The target was the SiaC family regulatory phosphoprotein domain-containing protein.

Target sequence: MEKIYIEPTRYTPEIYLDPDKGIISLKGKSYPENTFEFYEPIMKWIKEYSKNPKDTTTVNMEIVYFNSSTSKLFFNLLDILDEMRDKSKVIVNWIYDKENENAKEAGEDFVEDFPEMDIRLVEKDSLND

Starting antibody Fv, numbered sequentially along each chain: VH: QVQLQESGPGLVKPSETLSLTCTVSGFSLKYLIAHWVRQAPGKGLEWLGVIIGGEPTFYNTPFTSRLTISVDTSKNQFSLKLSSVTAADTAVYYCARQRKDYIEHWGQGTLVTVSS VL: EIVLTQSPDFQSVTPKEKVTITCRASQSVDTPVHWYQQKPDQSPKLLIKHTSKLASGIPSRFSGSGSGTDFTLTINSLEAEDAATYYCQQFLGFKFTFGQGTKLEIK

Predicted structure:
Amino acid sequence: MEKIYIEPTRYTPEIYLDPDKGIISLKGKSYPENTFEFYEPIMKWIKEYSKNPKDTTTVNMEIVYFNSSTSKLFFNLLDILDEMRDKSKVIVNWIYDKENENAKEAGEDFVEDFPEMDIRLVEKDSLND
Amino acid sequence: QVQLQESGPGLVKPSETLSLTCTVSGFSLKYLIAHWVRQAPGKGLEWLGVIIGGEPTFYNTPFTSRLTISVDTSKNQFSLKLSSVTAADTAVYYCARQRKDYIEHWGQGTLVTVSS
Amino acid sequence: EIVLTQSPDFQSVTPKEKVTITCRASQSVDTPVHWYQQKPDQSPKLLIKHTSKLASGIPSRFSGSGSGTDFTLTINSLEAEDAATYYCQQFLGFKFTFGQGTKLEIK
Repeated sequence: MEKIYIEPTRYTPEIYLDPDKGIISLKGKSYPENTFEFYEPIMKWIKEYSKNPKDTTTVNMEIVYFNSSTSKLFFNLLDILDEMRDKSKVIVNWIYDKENENAKEAGEDFVEDFPEMDIRLVEKDSLND
Repeated sequence: QVQLQESGPGLVKPSETLSLTCTVSGFSLKYLIAHWVRQAPGKGLEWLGVIIGGEPTFYNTPFTSRLTISVDTSKNQFSLKLSSVTAADTAVYYCARQRKDYIEHWGQGTLVTVSS
Repeated sequence: EIVLTQSPDFQSVTPKEKVTITCRASQSVDTPVHWYQQKPDQSPKLLIKHTSKLASGIPSRFSGSGSGTDFTLTINSLEAEDAATYYCQQFLGFKFTFGQGTKLEIK
């Protein structure tokens, strides 16, 4: 499998998918006009990776703004990762700024909906900026 | 406890610039998604534009040449300027806070009348 | 890009009747519709979010449904206080779209 890197835009996140290190990283804003079209190659990659994953898979999600269609897509993504847990130790870091209440609530919803997954709510403090 | 309050002149002369400010309390503009929406008397809601995280991001197409939205994070305020107004711009102007993809909090609205 | 067309524009209604308001999107984008209620001289108020979920404090006589391009708001037993204008809305990308509104008045 090959690495995938997608540059961020004003509407879509930076994407980094590394099959050799077992890293899945999404960072930025997610308001794609067509959520399915933007995320389709990413979802295909994750499904293929899940067939023969690394012993540990680290997922970093730092999404500042996202719409309802992206939220639904993220639940589907987490479903794949939850099923992959029989083959890989999966660690999901949901990363959000202390002041970003919407992102915090979304992370809490993911923890509630995936109680067997290791989903870590990672609060950043931007007060030192 | 999020509150939005519109302020500005209630009367503007034709061809001049309409200027309004929305003061936000109970939420940081850094992560705010907010809109300006107007409603002409007896008419429906008309979306004007959106601010995302302190950046004016989109204007509704009919307004792109006349509309400027700006942000003052130090005062927790964002503003609207509409140039070259006519009587058709007479409306109640709302600022509104978005949560996910719907509006959770509306300001009380302020009537702006464009009259000679 | 997306136009939301409501039907009817206006309806004169009797208390205890079932009322249905429709909202049609000009194209399907697999995005939920939200509904707002606006009483005279008031700001709009969120009524239904995500097509079918009642907002906090909204009576159970209100319901929403739909998918694709066709969405409905139903008031299952109209009360006099429900006389208002109702708007549907979608948000796609960074754009907010409202329907033209449906005004309900009591007969």

Every structure and every effect on binding described here was computed, not measured in an experiment.

The first mutant had asparagine in place of VH Lys30 and tryptophan in place of VH Pro56, and from what the model said, the pair likely had no effect on binding. Position 30 kept its backbone hydrogen bond to target Tyr65. Where the proline had only grazed target Arg10, the tryptophan lay against Arg10, Tyr11 and Lys29, while VH Phe27 and Ser28 picked up target Glu101 and Glu99, respectively. The added contact brought no evident benefit, and the starting design remained the incumbent.

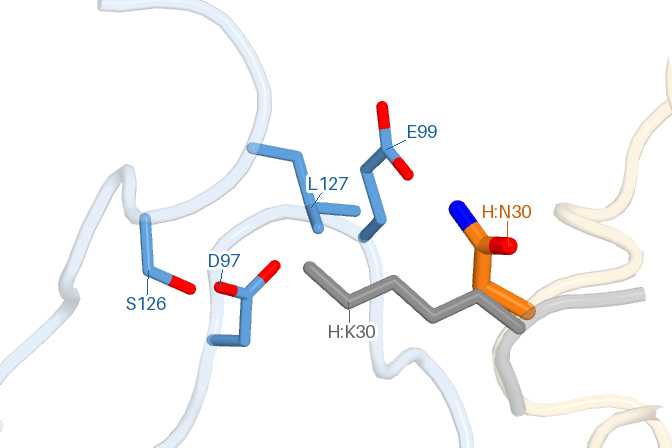
Asparagine in place of VH Lys30 near target Asp97, Glu99 and Ser126, with the old side chain gray, the new one orange and target residues blue. These views use one predicted model apiece and draw its polar contacts as dashes; the text goes by what most predictions agree on, which may be fewer bonds.

With leucine in place of VH Tyr31 and tyrosine in place of VH Thr57, the modelled binder appeared to bind far less tightly. In CDR-H1, Tyr31 had rested against target Val64, Asp97, Glu99 and Asn100 and hydrogen-bonded to Asp97, whereas Thr57 had hardly reached target Arg10. Losing the ring and its hydroxyl was a plausible cause, but the mutant could not be placed reliably on the target and neither change was tried alone. Both were dropped.

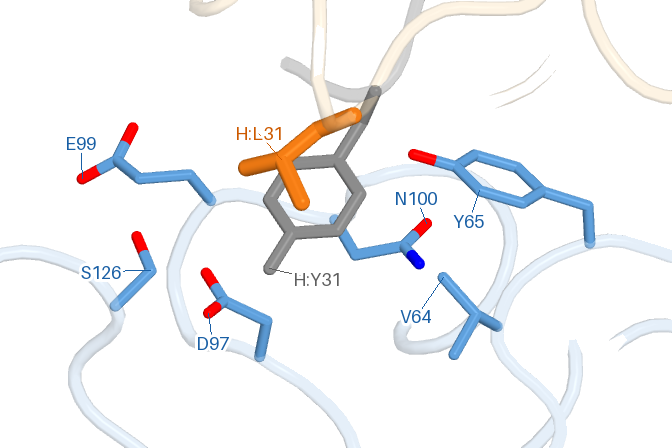
Leucine in place of VH Tyr31, with target Val64, Asp97, Glu99 and Asn100.

As for phenylalanine in place of VL Pro32, the binder ended up binding better in the prediction. The CDR-L1 proline had scarcely met target Ser68, but the phenylalanine covered Ser68, Ser69 and Lys72, probably because its larger ring could span the gap to this helix. VH Tyr31 also gained contact with target Tyr65. This mutant became the incumbent.

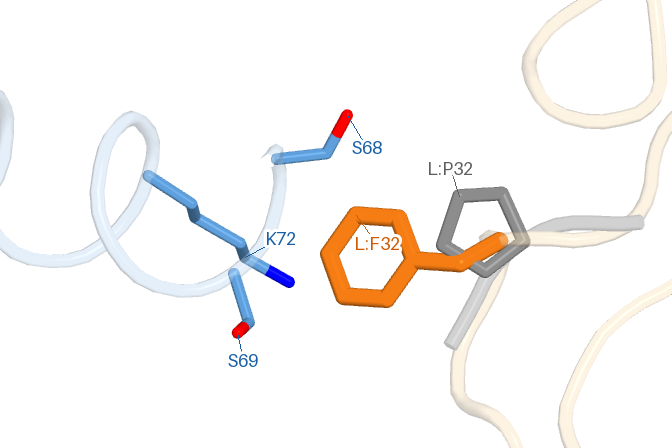
Phenylalanine in place of VL Pro32, with target Ser68, Ser69 and Lys72.

Alanine in place of VH Glu55, together with leucine in place of VL Phe94, likely left binding unchanged, according to the model. The alanine gave up a salt bridge to target Lys29. The phenylalanine had touched target Tyr11, Tyr31 and Glu33, of which leucine retained only Tyr31, and VH Tyr31 slipped off target Tyr65. These contacts seemed dispensable, but neither change was kept.

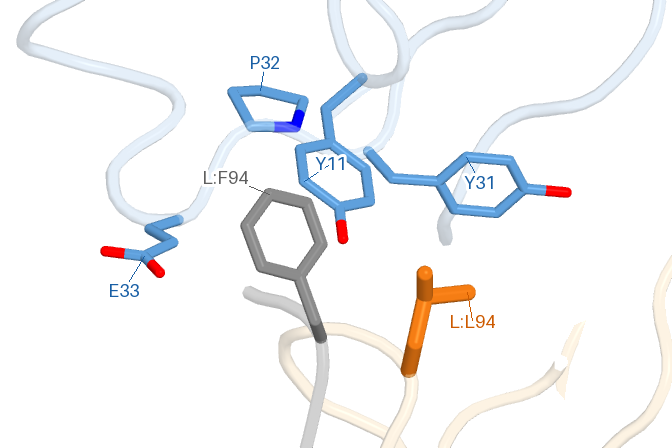
Leucine in place of VL Phe94, with target Tyr11, Tyr31 and Glu33.

With leucine in place of VH Asp101 and asparagine in place of VL Phe91, the binder was predicted to bind far more tightly. In CDR-H3, the aspartate's hydrogen bond to target Ser68 gave way to leucine packing against Asn67 and Ser68. In CDR-L3, position 91 left target Tyr31 and hydrogen-bonded to Ser68 through both backbone and side chain. VH Lys100 also gained a backbone hydrogen bond to target Asn102 and contact with Glu105, and VL Asp30 reached target Lys72. The pair may have satisfied the serine without the cost of burying a charge, though neither change could be credited alone. Both passed into the incumbent.

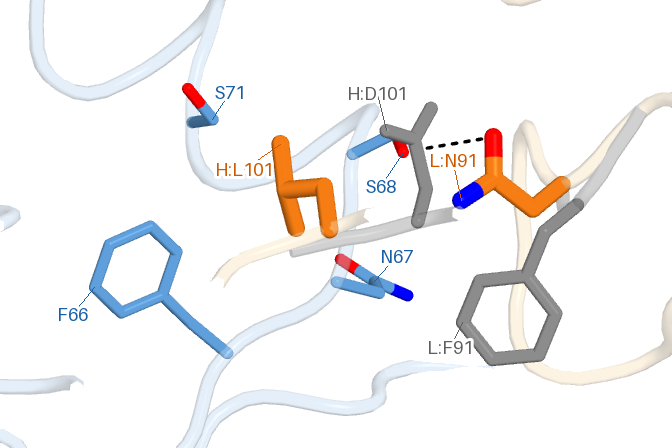
Leucine in place of VH Asp101 and asparagine in place of VL Phe91, with target Phe66, Asn67, Ser68 and Ser71, and the old binder overlaid on the new pose.

As for histidine in place of VH Leu101, predicted binding ended up about as good as before. The ring kept the leucine's contacts with target Asn67 and Ser68 and added Phe66 and Ser71. Meanwhile VL Leu92 and Phe94 lost their packing against target Ser69 and Tyr31, respectively, perhaps offsetting the gain. Leucine stayed.

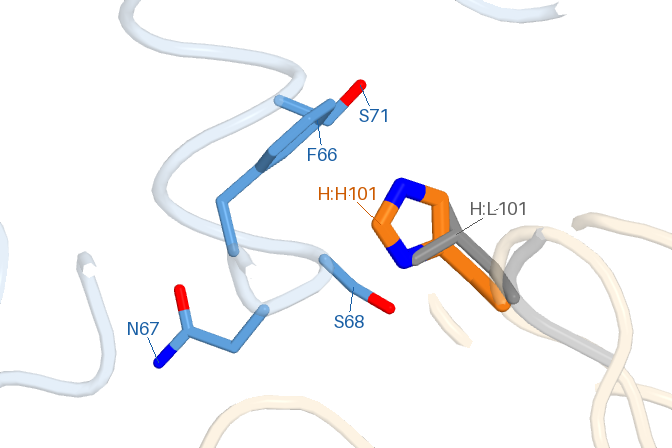
Histidine in place of VH Leu101, with target Phe66, Asn67, Ser68 and Ser71.

From what the model said, leucine in place of VH Arg99 likely made no difference to binding. A salt bridge with target Glu105 was exchanged for packing against Glu101, Asn102 and Glu105, and VL Leu92 eased away from target Ser69. Even beside these acidic residues, a positive charge at position 99 seemed optional. The incumbent kept arginine.

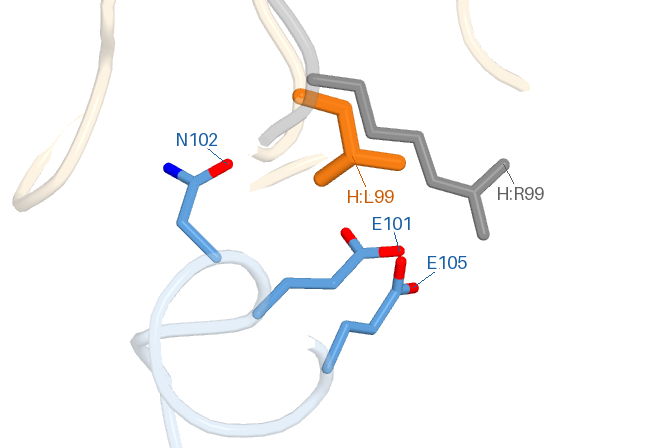
Leucine in place of VH Arg99, with target Glu101, Asn102 and Glu105.

With aspartate in place of VL Gly93, the modelled binder appeared to hold the target just as tightly. The glycine had only brushed target Asn67. The aspartate formed a hydrogen bond to target Ser69, but the neighbouring VL Leu92 backbone lost one to the same serine, suggesting an even trade. The change was not carried forward.

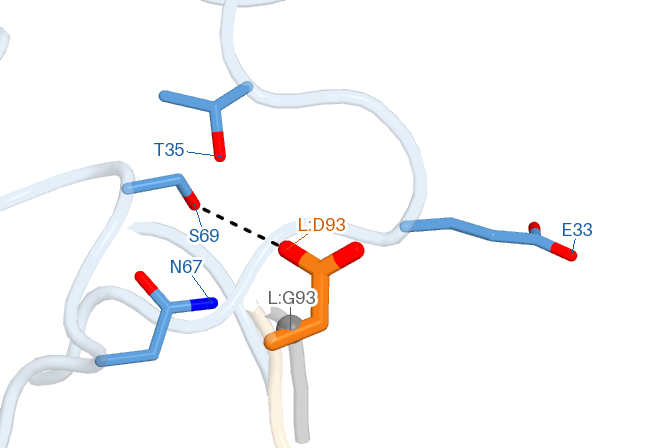
Aspartate in place of VL Gly93, with target Glu33, Asn67 and Ser69.

As for glycine in place of VL Leu92, the binder was computed to bind about as well as before. The leucine had lain against target Ser69 and hydrogen-bonded to it through its backbone. Glycine made no lasting contact, and VL Phe94 lost touch with target Tyr31. The contacts did not explain why this cost so little. Leucine was retained.

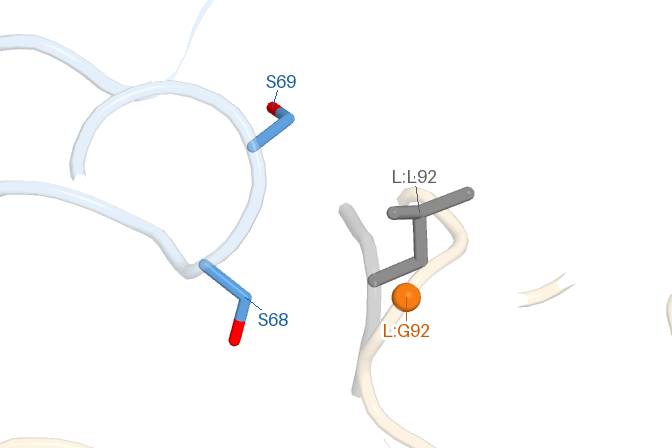
Glycine in place of VL Leu92, with target Ser68 and Ser69.

By the model's account, valine in place of VH Ile52 likely had no effect on binding. Both branched side chains sat against target Tyr31 and Tyr65, so this CDR-H2 position apparently did not need isoleucine's extra carbon. The incumbent stood.

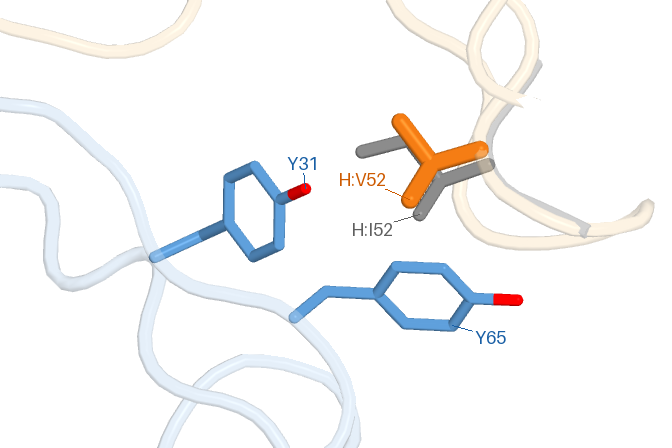
Valine in place of VH Ile52, with target Tyr31 and Tyr65.

With asparagine in place of VL Phe94, the binder appeared in the prediction to bind more tightly. The phenylalanine had simply leaned on target Tyr31. The asparagine preserved that contact while hydrogen-bonding to the tyrosine's backbone and to target Asn67. Its amide probably supplied polar partners that neither phenylalanine nor the earlier leucine could offer. This mutant took over as the incumbent.

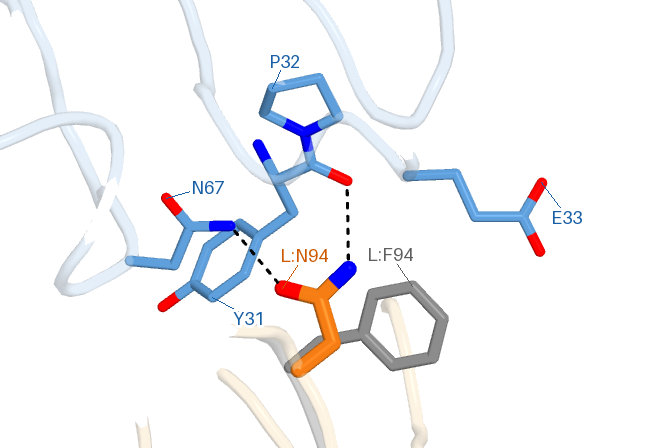
Asparagine in place of VL Phe94, with target Tyr31, Pro32, Glu33 and Asn67.

As for proline back in place of VL Phe32, predicted binding ended up far worse. The ring's contacts with target Ser68 and Lys72 vanished, and proline made no stable ones of its own. VL Asn91 lost its backbone hydrogen bond to target Ser68, and VL Leu92 lost its packing and backbone-to-backbone bond with target Ser69. New contacts from VH Lys30 to target Tyr65 and from VL Thr31 to target Ser68 did not compensate. The phenylalanine, which seemed to help seat CDR-L3 on the helix, stayed.

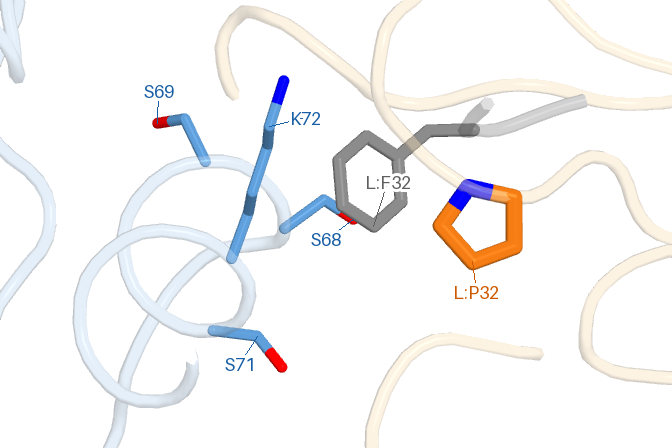
Proline in place of VL Phe32, with target Ser68, Ser69, Ser71 and Lys72.

Valine in place of VH Ile52, now tried alongside VL Asn94, again likely left binding unaltered, from what the model said. Like isoleucine, it reached target Tyr31 and Tyr65, which supported the idea that a slightly smaller side chain sufficed. It was not adopted.

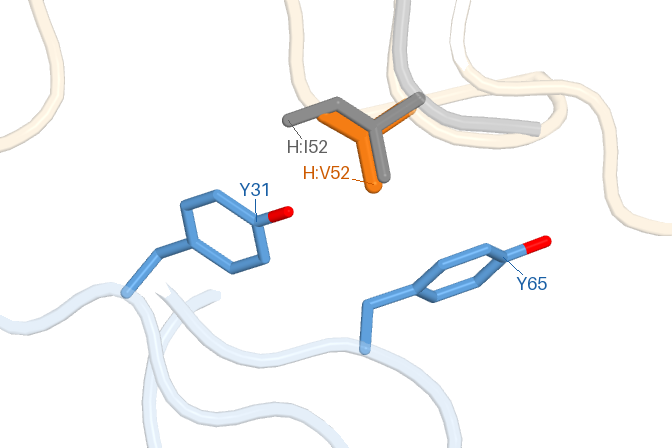
Valine in place of VH Ile52, beside target Tyr31 and Tyr65.

With lysine in place of VH Ser28 and leucine in place of VH Ile52, the binder was expected to bind about as tightly as the incumbent. Lysine, like serine, only skimmed target Glu99, and leucine took over the contacts with target Tyr31 and Tyr65. Target Tyr65 gained a hydrogen bond from the VH Lys30 backbone but lost contact with VH Tyr31. Position 52 seemed tolerant of different branching, and neither change was kept.

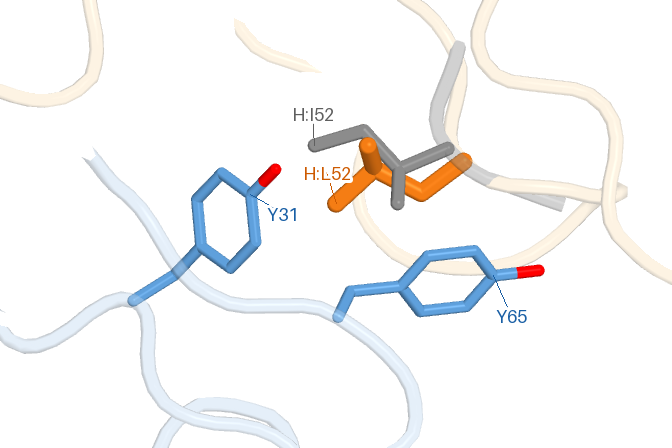
Leucine in place of VH Ile52, with target Tyr31 and Tyr65.

As for arginine in place of VH Lys100, the modelled binder ended up binding much as before. Either residue formed a salt bridge with target Asp109, lay along Glu105 and hydrogen-bonded to Asn102 through its backbone. Arginine also touched target Ala106, but a long, positive side chain of either kind seemed to serve. Lysine remained.

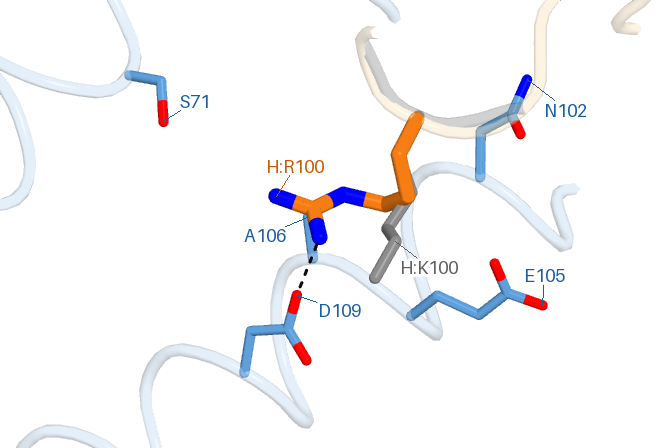
Arginine in place of VH Lys100, with target Asn102, Glu105, Ala106 and Asp109.

Leucine in place of VH Arg99, repeated on this incumbent, likely had no effect on binding, according to the model. Salt bridges to target Glu101 and Glu105 were replaced by packing against Glu101 and Asn102, and VH Ser28 gained a hydrogen bond to target Glu99. The new contacts may have balanced the lost charge pairing. Arginine was again retained.

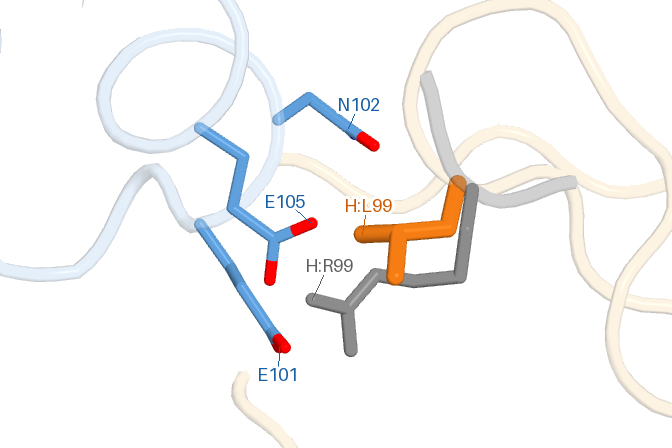
Leucine in place of VH Arg99, beside target Glu101, Asn102 and Glu105.

With isoleucine in place of VH Phe58, predicted binding appeared just as tight. The CDR-H2 ring had rested on target Tyr11 and Tyr31, whereas isoleucine made only glancing contact with the latter. That aromatic packing therefore seemed to contribute little, and the incumbent was unchanged.

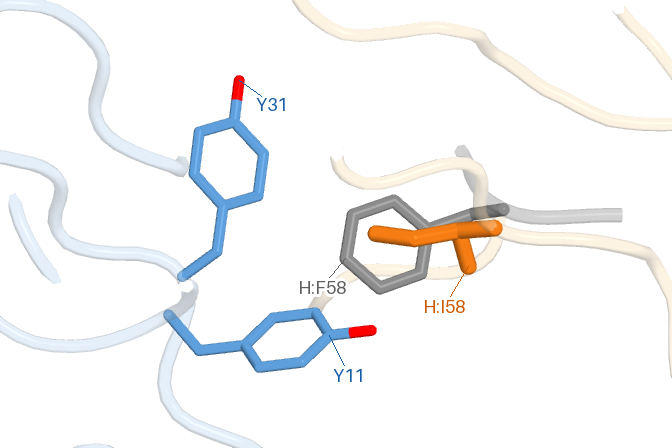
Isoleucine in place of VH Phe58, with target Tyr11 and Tyr31.

The best design overall carried leucine in place of VH Asp101, phenylalanine in place of VL Pro32, and asparagine in place of both VL Phe91 and VL Phe94. It was predicted to bind far better than the starting design, and its interface was modelled with confidence.

Final sequence: VH: QVQLQESGPGLVKPSETLSLTCTVSGFSLKYLIAHWVRQAPGKGLEWLGVIIGGEPTFYNTPFTSRLTISVDTSKNQFSLKLSSVTAADTAVYYCARQRKLYIEHWGQGTLVTVSS VL: EIVLTQSPDFQSVTPKEKVTITCRASQSVDTFVHWYQQKPDQSPKLLIKHTSKLASGIPSRFSGSGSGTDFTLTINSLEAEDAATYYCQQNLGNKFTFGQGTKLEIK

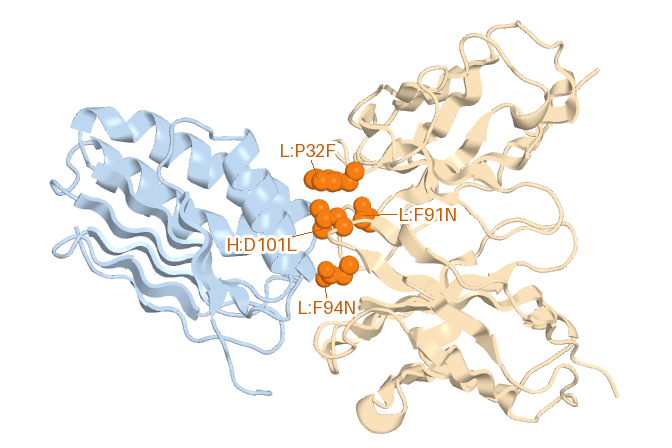
The whole final complex, with the target pale blue, the binder pale orange and the side chains that differ from the start as orange spheres.

The predictions favored, above all, a close fit around target Asn67, Ser68, Ser69 and Lys72. That meant an aromatic ring at VL 32 and a small amide at VL 94, linking target Asn67 to the backbone of target Tyr31. It also meant asparagine at VL 91, hydrogen-bonded to target Ser68, paired with leucine or histidine at VH 101.

Elsewhere, the favored design set VH Tyr31 against target Val64, Tyr65, Asp97, Glu99 and Asn100. Isoleucine, valine or leucine suited VH 52 against the target's tyrosines, and lysine or arginine suited VH 100 opposite target Asp109, though no other kinds of side chain were tried at either position. VH 58, VH 99 and VL 92 tolerated the loss of their original contacts, and extra bulk at VH 56 showed no benefit in the pairing tried. The predictions argued against proline at VL 32, against combining VH Asp101 with VL Phe91, and against combining leucine at VH 31 with tyrosine at VH 57.